Q: What is the target, and where does the binder sit on it?

A: The target is Lipase 1 from Erwiniaceae, possibly just one domain of it. The binder, a nanobody, sits across several loops and an adjoining helix. All structures and binding effects described here are computed predictions, not measurements.

Q: The target sequence is: MKPLHAQYLFCCATLSLLSPLPAMAWSDLTVFGDSLSDGGNVGRFTYDGATHPLYDEIVAQSLGDNLRPSSQGGSNYAEGGAVAVPAINPLFNTQDQLDSYLAARGGRADSDGLYIHWIGGNDLAAAALAPPRCPADSG

The starting nanobody is: DVQLVESGGGLVQPGGSLRLSCAASESTLGKYRMAWYRQGPGEQRELVAVINPELYTGYADSVKGRFTISRDNAKNMVYLLMSNLRPEDTAVYYCNRVGYPPWGQGTQVTVSS

Predicted complex (target, then binder):
């Protein structure tokens, strides 16, 4: 019996272990964000209309997932106009999206889930449009 | 879980007014962001008005100044007052919690001269 028989068993075992590794699987893709990510909760904000896939939908397709808006029972919670800081927009913010996600799951996040959290653009736009505060004028 | 029933739609002439109502089966409607949506023939459903538990309101640009969303949490009701109606406001109108299924049957609004 040659030592190379152990090499064949090692190669076969490694190929079998690599091929069926369920630890590389995830259960679902969940998305929070604004108009860049919104698949239809507020709307679809593409240059040429509602028919072209968004970046998160392309990512989902590449992962073998079907990303649908949460208003249709899916896991895309993104909402056009959303901000990260609720005080900036109390109607559309990612805190409310997270609350909706947790409510849909009985208060427990999916530990096997993959998550995209892409937010901040509307917060920065709001800050850029605000007039600068001058300390001399406050006196 | 929550059953929502929209009512108050009908046929009106341009410039007319309608008040839509949304009745909910749950007495806890007041803790949710609530919105009115509309869907025209062959179109996607679009959000037109939203109101949160703190009574902040928001509107789509197409309806600002003409539509008013309000809520009566004691009656478990949400309303949409539509004024100065235009033919392009013709749609089935739906009420729902923002970001949740399921959807009700909606109420048809038709604006025609």
């Amino acid at each position: 019996m040659k030592p190379l028989h152990a090499q064949y068993l090692f190669c076969c075992a490694t190929l079998s272990l690599l091929s069926p590794l369920p630890a590389m699987a995830w259960s679902d893709l969940t998305v929070f964000g604004d108009s860049l990510s919104d698949g239809g909760n507020v709307g679809r904000f593409t240059y040429d209309g509602a028919t072209h896939p968004l970046y998160d939908e392309i990512v989902a397709q590449s992962l073998g997932d079907n990303l649908r808006p949460s208003s249709q029972g899916g896991s895309n919670y993104a909402e056009g106009g959303a901000v990260a800081v609720p005080a900036i927009n109390p109607l559309f913010n990612t805190q409310d999206q997270l609350d909706s996600y947790l409510a849909a799951r009985g208060g427990r996040a999916d530990s096997d889930g993959l998550y995209i959290h892409w937010i901040g653009g509307n917060d920065l736009a709001a800050a850029a449009l605000a007039p600068p505060r001058c300390p001399a004028d406050s006196g | 879980d929550v059953q929502l029933v929209e009512s108050g739609g009908g046929l009106v002439q341009p410039g007319g007014s309608l008040r839509l109502s949304c009745a909910a089966s749950e007495s806890t409607l007041g803790k949710y962001r609530m919105a009115w949506y509309r869907q025209g023939p062959g179109e996607q459903r679009e959000l037109v008005a939203v109101i949160n538990p703190e009574l902040y309101t928001g509107y789509a640009d197409s309806v600002k100044g003409r539509f008013t969303i309000s809520r009566d949490n004691a009656k478990n009701m949400v309303y949409l007052l539509m004024s100065n109606l235009r033919p392009e406001d013709t749609a089935v109108y739906y009420c729902n919690r923002v970001g949740y299924p399921p959807w009700g049957q909606g109420t048809q609004v038709t604006v025609s001269s």

How do they meet?

A: Numbering runs sequentially along each chain and follows no antibody scheme. The binder's Arg33, in CDR1, forms salt bridges with target Glu79 and Asp96 and hydrogen-bonds to the backbone of target Leu91. Framework Leu47 and CDR2 residues Val50, Asn52 and Tyr56 cover the target loop of Pro90, Leu91 and Phe92. CDR3 and framework Trp103 meet the loop around target Ser70 and Ser71, while binder Tyr100 reaches the helix.

Q: Should Lys31Ser/Pro101Gly be considered a gain-of-binding mutant?

A: No, it is predicted to lose binding. CDR1 position 31 makes no lasting contact with either side chain. In CDR3, Pro101 rests against target Ser71 and Gly73, whereas glycine only grazes target Ser70 and Ser71. Lost packing or a floppier loop may be responsible, though the edits are not separated.

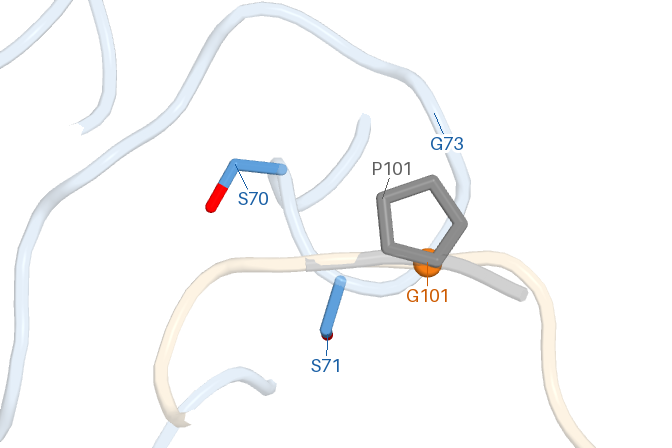
Pro101Gly is shown with the old side chain in gray, the new residue in orange, and target Ser70, Ser71 and Gly73 in blue. These views use one predicted model apiece and draw its polar contacts as dashes; the description keeps to bonds found in a majority of the models.

Q: Is Arg33Leu/Gly99Arg a downgrade from the starting design?

A: Yes, a large predicted downgrade. The starting design has Arg33's salt bridges and a hydrogen bond from the backbone of CDR3 Gly99 to target Ser70. The mutant cannot be placed reliably, so its contacts are unknown. Removing the charge at 33 and crowding 99 are both plausible causes.

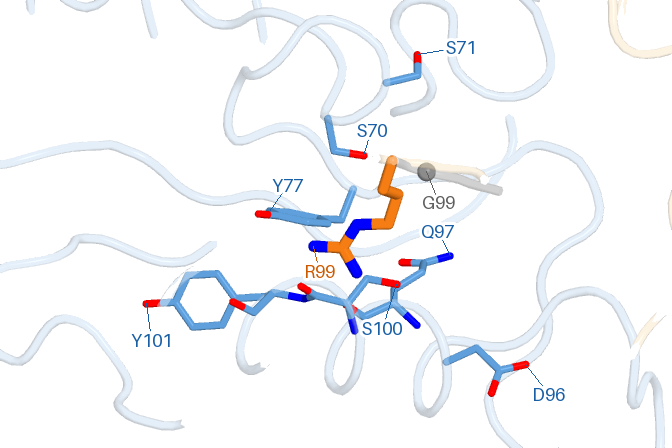
Gly99Arg is overlaid on the earlier design's pose, near target Ser70, Tyr77, Asp96 and Gln97.

Q: Up, down or flat: binding after Asn52Gly?

A: Down, in the prediction. Asn52 hydrogen-bonds to the backbone of target Pro90 and lies against target Leu91, which glycine scarcely reaches. New contacts elsewhere, including a hydrogen bond from binder Tyr37 to the backbone of target Asn41, apparently fail to compensate.

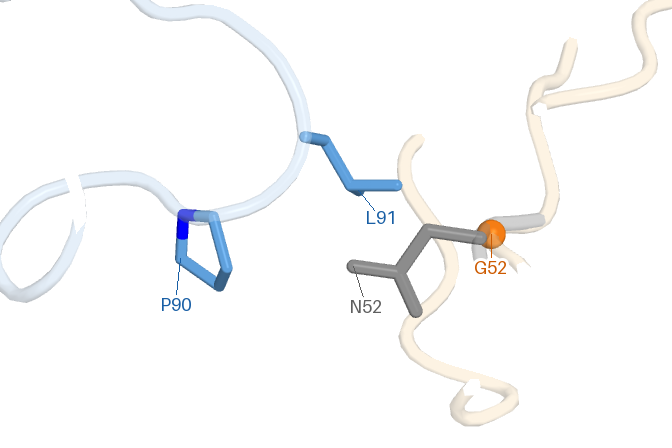
Asn52Gly is shown beside target Pro90 and Leu91.

Q: Is binding lost with Arg33Asn/Gly99Leu?

A: Yes, predicted binding declines sharply, and no dependable bound arrangement emerges. Asparagine cannot replace arginine's salt bridges to target Glu79 and Asp96, and leucine adds bulk where glycine approaches target Ser70. Either edit could be to blame.

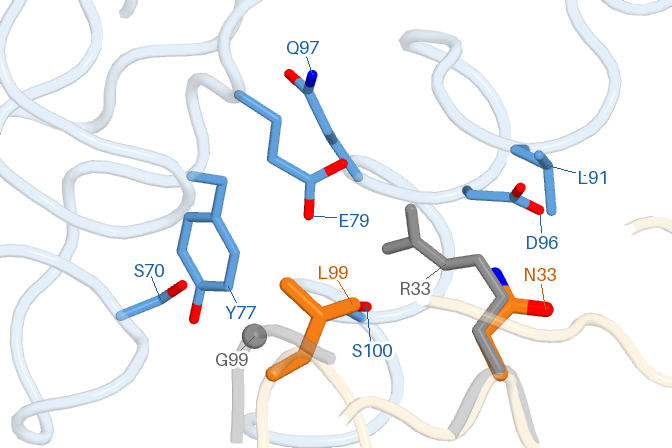
Arg33Asn/Gly99Leu is overlaid on the earlier design's pose, near target Ser70, Glu79, Leu91 and Asp96.

Q: How does Tyr56Asp/Tyr100Pro change affinity for the target?

A: It is expected to lower it. Asp56 keeps tyrosine's contacts with target Pro90 and Leu91. Pro100, however, gives up the packing against target Ser100, and binder Gly99 loses its bond to target Ser70, although binder Pro101 picks up target Gln72. Proline may distort CDR3, but a cost from the new charge at 56 cannot be excluded.

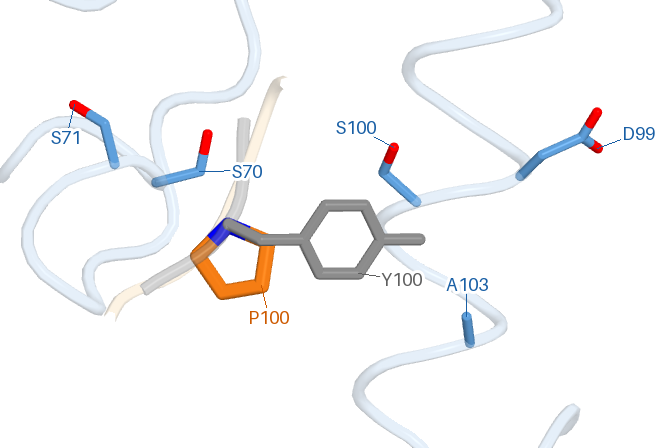
Tyr100Pro is shown with target Ser70, Ser71, Ser100 and Ala103.

Q: Imagine a binder that differs from the start only by Gly99Ala. How would its affinity compare?

A: Its computed affinity is roughly unchanged. Alanine retains the backbone bond to target Ser70. Binder Leu47 gains a backbone hydrogen bond with target Val42, while binder Tyr100 leaves target Ser100. A methyl group seems to fit without helping, so the start remains the best design so far.

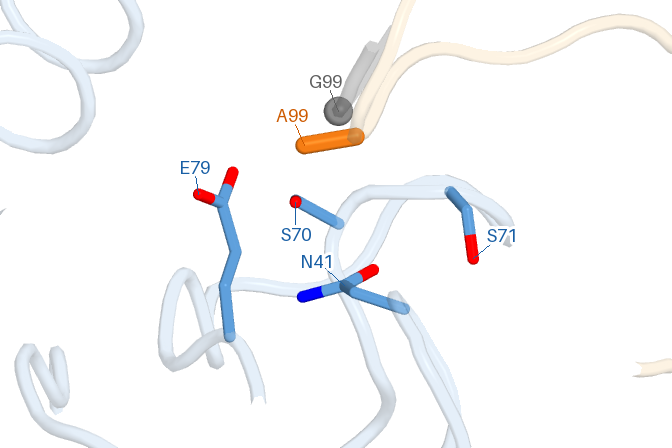
Gly99Ala is shown among target Asn41, Ser70, Ser71 and Glu79.

Q: Does Val98Leu/Gly99Ser count as a gain-of-binding mutant?

A: Yes, it gains predicted binding, and both edits carry forward. In CDR3, Val98 hardly reaches the target, whereas the longer leucine meets the hydrophobic ring of target Phe92. Ser99 keeps the bond to target Ser70, nestles against target Asn41, and adds hydrogen bonds to target Glu79 and the Ser71 backbone. A small hydroxyl is a natural partner for a carboxylate. Binder Arg33 loses its salt bridge to target Asp96, and this mutant alone cannot apportion the credit.

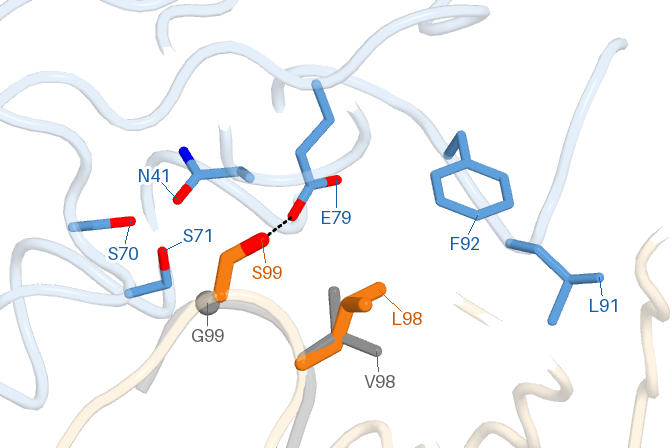
Val98Leu/Gly99Ser is shown with target Asn41, Ser70, Ser71, Glu79 and Phe92.

Q: Would Tyr56Val be a downgrade from the best design so far?

A: No, it is modelled as essentially a lateral move and is not kept. Valine touches target Pro90 and Leu91 just as tyrosine does, suggesting that the aromatic ring is dispensable.

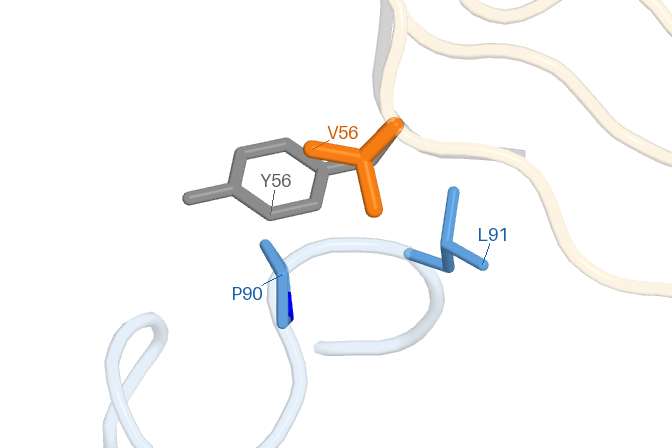
Tyr56Val is shown beside target Pro90 and Leu91.

Q: Is binding up, down or flat after Tyr100Ile?

A: Flat, by prediction, so tyrosine stays. In the best design so far, Tyr100 leans on target Ala104, while isoleucine leans on target Ser100. Trading one spot on the helix for another appears to bring no advantage.

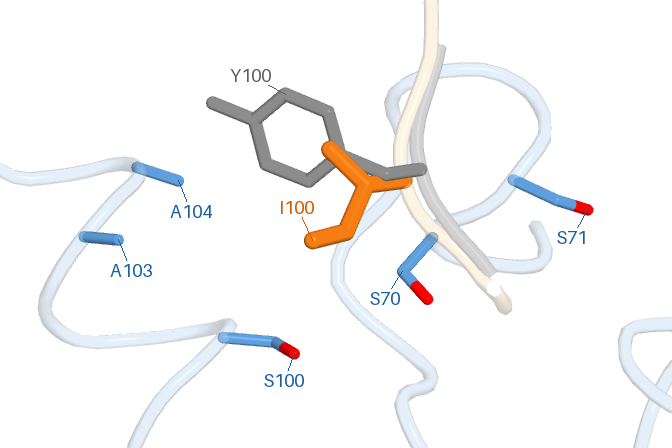
Tyr100Ile is shown near target Ser100, Ala103 and Ala104.

Q: Does Tyr56Lys cost any binding?

A: No, modelled binding is preserved, though the edit is not adopted. Lysine also lies against target Pro90 and Leu91, plausibly through its hydrocarbon stem. Shifts elsewhere may cancel: binder Arg33 regains its salt bridge to target Asp96, for instance, while binder Ser99 loses its backbone bond with target Ser71.

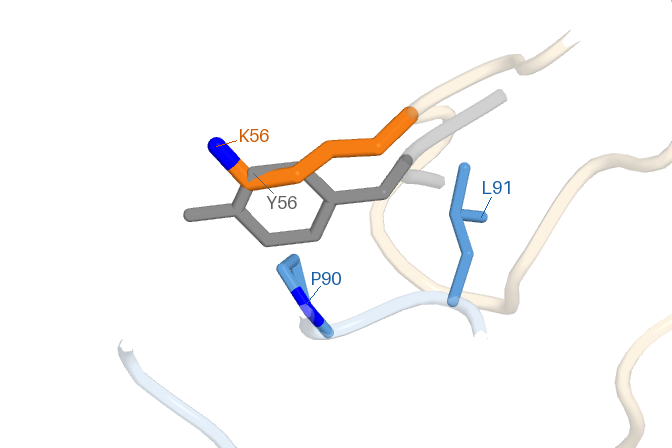
Tyr56Lys is shown beside target Pro90 and Leu91.

Q: What does Ser99Arg do to affinity?

A: It lowers predicted affinity greatly. Serine fits among target Asn41, Ser70, Ser71 and Glu79, but the arginine mutant has no trustworthy placement. Although a positive charge might seem suited to that glutamate, the space is probably too tight.

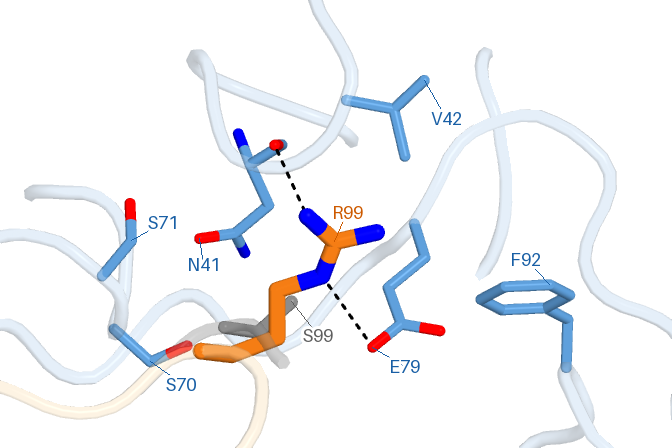
Ser99Arg is shown with target Asn41, Val42, Ser70, Glu79 and Phe92.

Q: Suppose the only edit to the best design so far is Ser99Lys. How does that compare?

A: Its expected affinity is much lower, with no clear binding geometry. Lysine removes the hydroxyl that suits target Glu79 and, like arginine, presumably needs more room than the site offers.

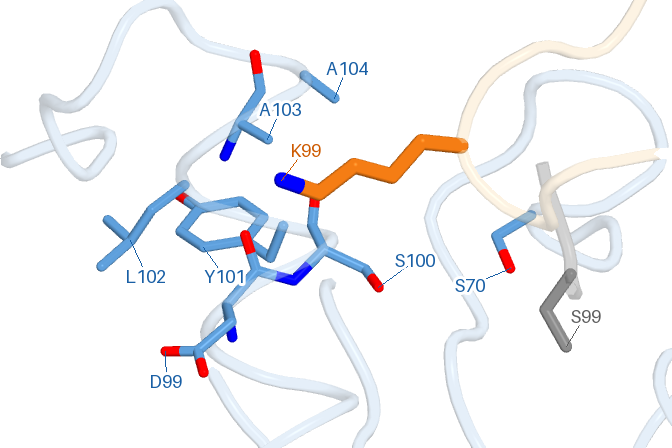
Ser99Lys is overlaid on the earlier design's pose, near target Ser70, Ser100 and Ala104.

Q: Should Pro101Ala be considered a gain in binding?

A: Yes, a gain is predicted, and Ala101 joins Leu98 and Ser99 in the best design so far. Proline sits against target Ser71 and Gly73, whereas alanine contacts target Gln72. That swap does not obviously explain the gain. Perhaps removing the ring lets CDR3 settle without making it as loose as glycine would.

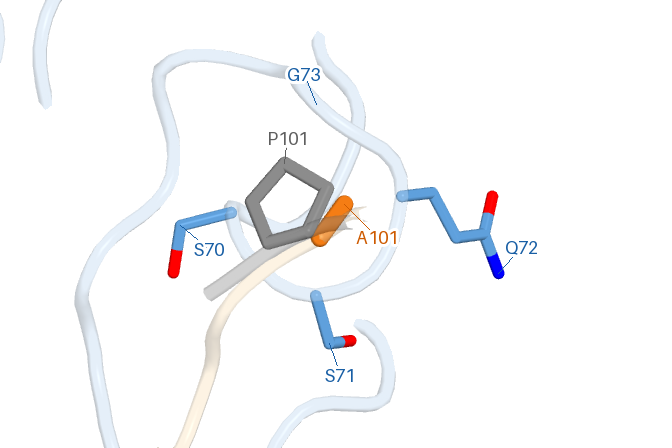
Pro101Ala is shown along target Ser70, Ser71, Gln72 and Gly73.

Q: Is Leu98Arg a step down from that design?

A: Yes, a steep one in the prediction. Here Leu98 presses against target Glu79 and Phe92, while the mutant finds no convincing position on the target. A long, charged side chain probably fits poorly where leucine makes compact hydrophobic contact, even with an acid nearby.

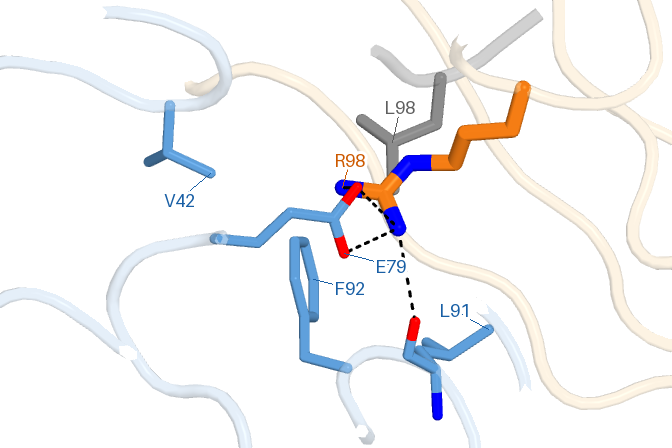
Leu98Arg is shown with target Val42, Glu79, Leu91 and Phe92.

Q: Up, down or flat with Ser99Gly?

A: Predicted binding goes down. Glycine makes backbone hydrogen bonds to target Ser70 and Ser71, but loses serine's packing against target Asn41 and Glu79 and its hydrogen bond to the latter. Because binder Leu98 stays in place, this reversal indicates that the serine contributes in its own right.

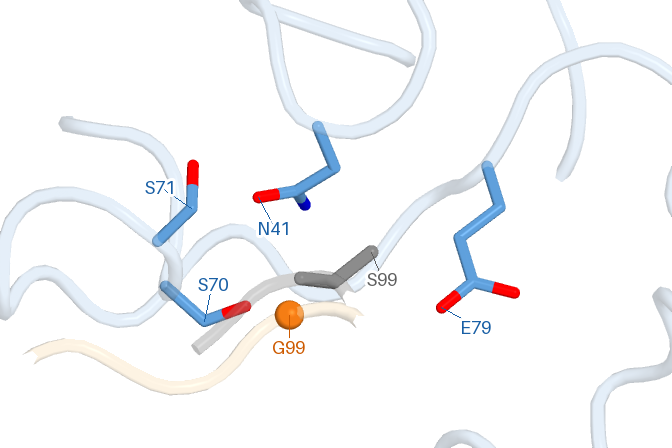
Ser99Gly is shown among target Asn41, Ser70, Ser71 and Glu79.

Q: Is binding lost with Arg33Lys?

A: Yes, computed binding declines. Lysine keeps the hydrogen bond to the backbone of target Leu91, but forms its salt bridge with target Asp96 instead of Glu79. Charge alone seems insufficient: arginine's longer reach and broad guanidinium group may be what engages target Glu79.

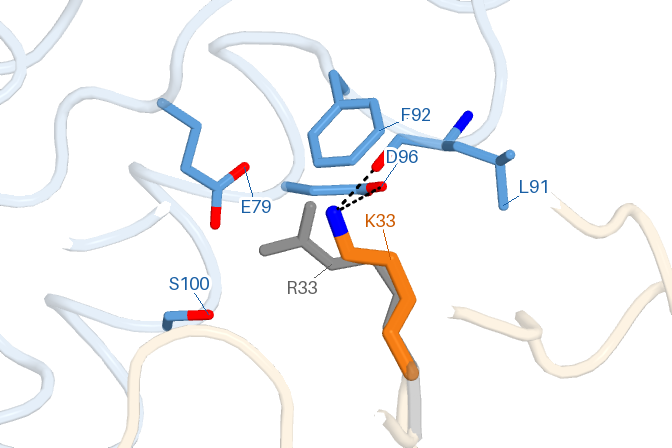
Arg33Lys is shown with target Glu79, Leu91 and Asp96.

Q: How does Arg33Val/Ser99Glu affect affinity?

A: It is predicted to lower it severely, leaving no reliable complex to inspect. Valine cannot form arginine's salt bridge with target Glu79, and glutamate puts a larger, negative group where serine bonds to that same acid. Both could hurt, and their shares are unknown.

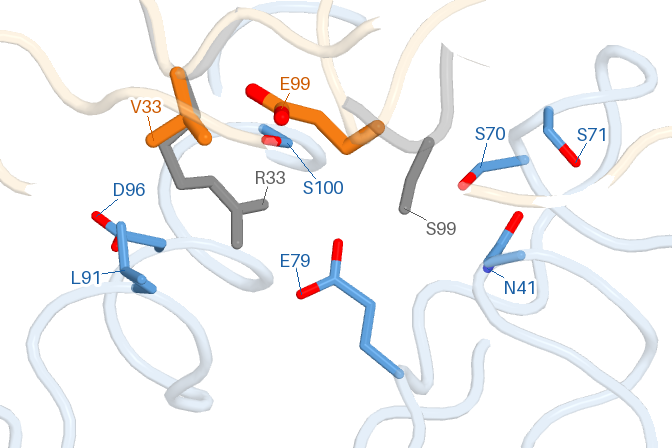
Arg33Val/Ser99Glu is overlaid on the earlier design's pose, near target Asn41, Ser70, Glu79 and Asp96.

Q: Picture the best design so far with only Tyr100Met added. How would its affinity compare?

A: Its modelled affinity is higher, and the edit is kept. In the Ala101 design, Tyr100 merely brushes target Ser70 and Ser71. Methionine lies against both Ser100 and Ala104 on the target helix, although binder Ala101 no longer rests on target Gln72. A flexible, unbranched chain may follow the helix better than tyrosine or isoleucine, though the isoleucine mutant also differs in having Pro101.

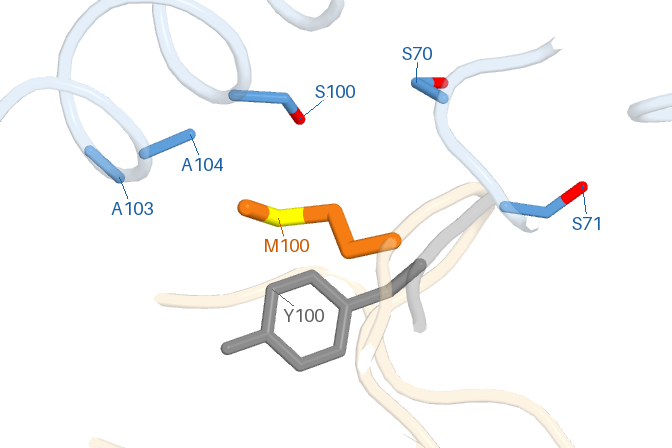
Tyr100Met is shown near target Ser100, Ala103 and Ala104.

Q: Which design is best overall?

A: The one carrying Val98Leu/Gly99Ser/Tyr100Met/Pro101Ala, all in CDR3. It is predicted to bind far better than the start, with a confidently modelled interface. Its sequence is: DVQLVESGGGLVQPGGSLRLSCAASESTLGKYRMAWYRQGPGEQRELVAVINPELYTGYADSVKGRFTISRDNAKNMVYLLMSNLRPEDTAVYYCNRLSMAPWGQGTQVTVSS

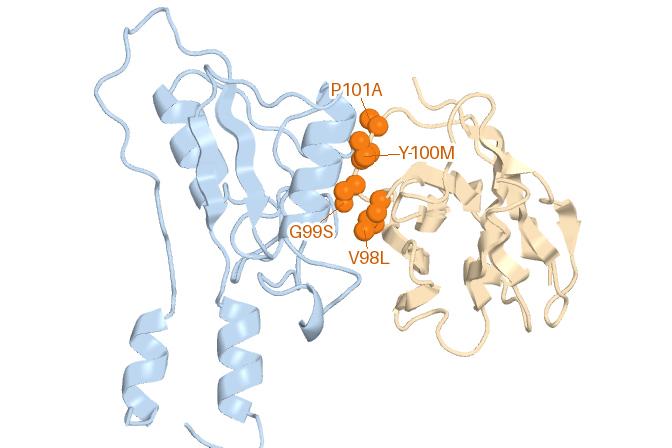
The whole final complex is shown with the target in pale blue, the binder in pale orange, and side chains that differ from the start as orange spheres.

Q: What does this target want from a binder?

A: The predictions favor arginine at binder position 33 and serine at 99, both engaging target Glu79, with the serine's backbone bonded to target Ser70 and Ser71. They also favor covering the target's Pro90 to Phe92 loop with hydrophobic Leu47, Val50 and Leu98, plus Asn52 for its hydrogen bond. Binder position 56 is tolerant, accepting tyrosine, valine or lysine. Methionine does best at 100, against the helix, and alanine at 101, whose backbone bonds with target Ser70 in the final complex.

The predictions disfavor replacing Arg33, even with lysine, trimming 52 or 99 to glycine, and placing long, positively charged side chains at 98 or 99. Leucine or glutamate at 99, aspartate at 56, proline at 100 and glycine at 101 are also suspect, though each appears only alongside another edit.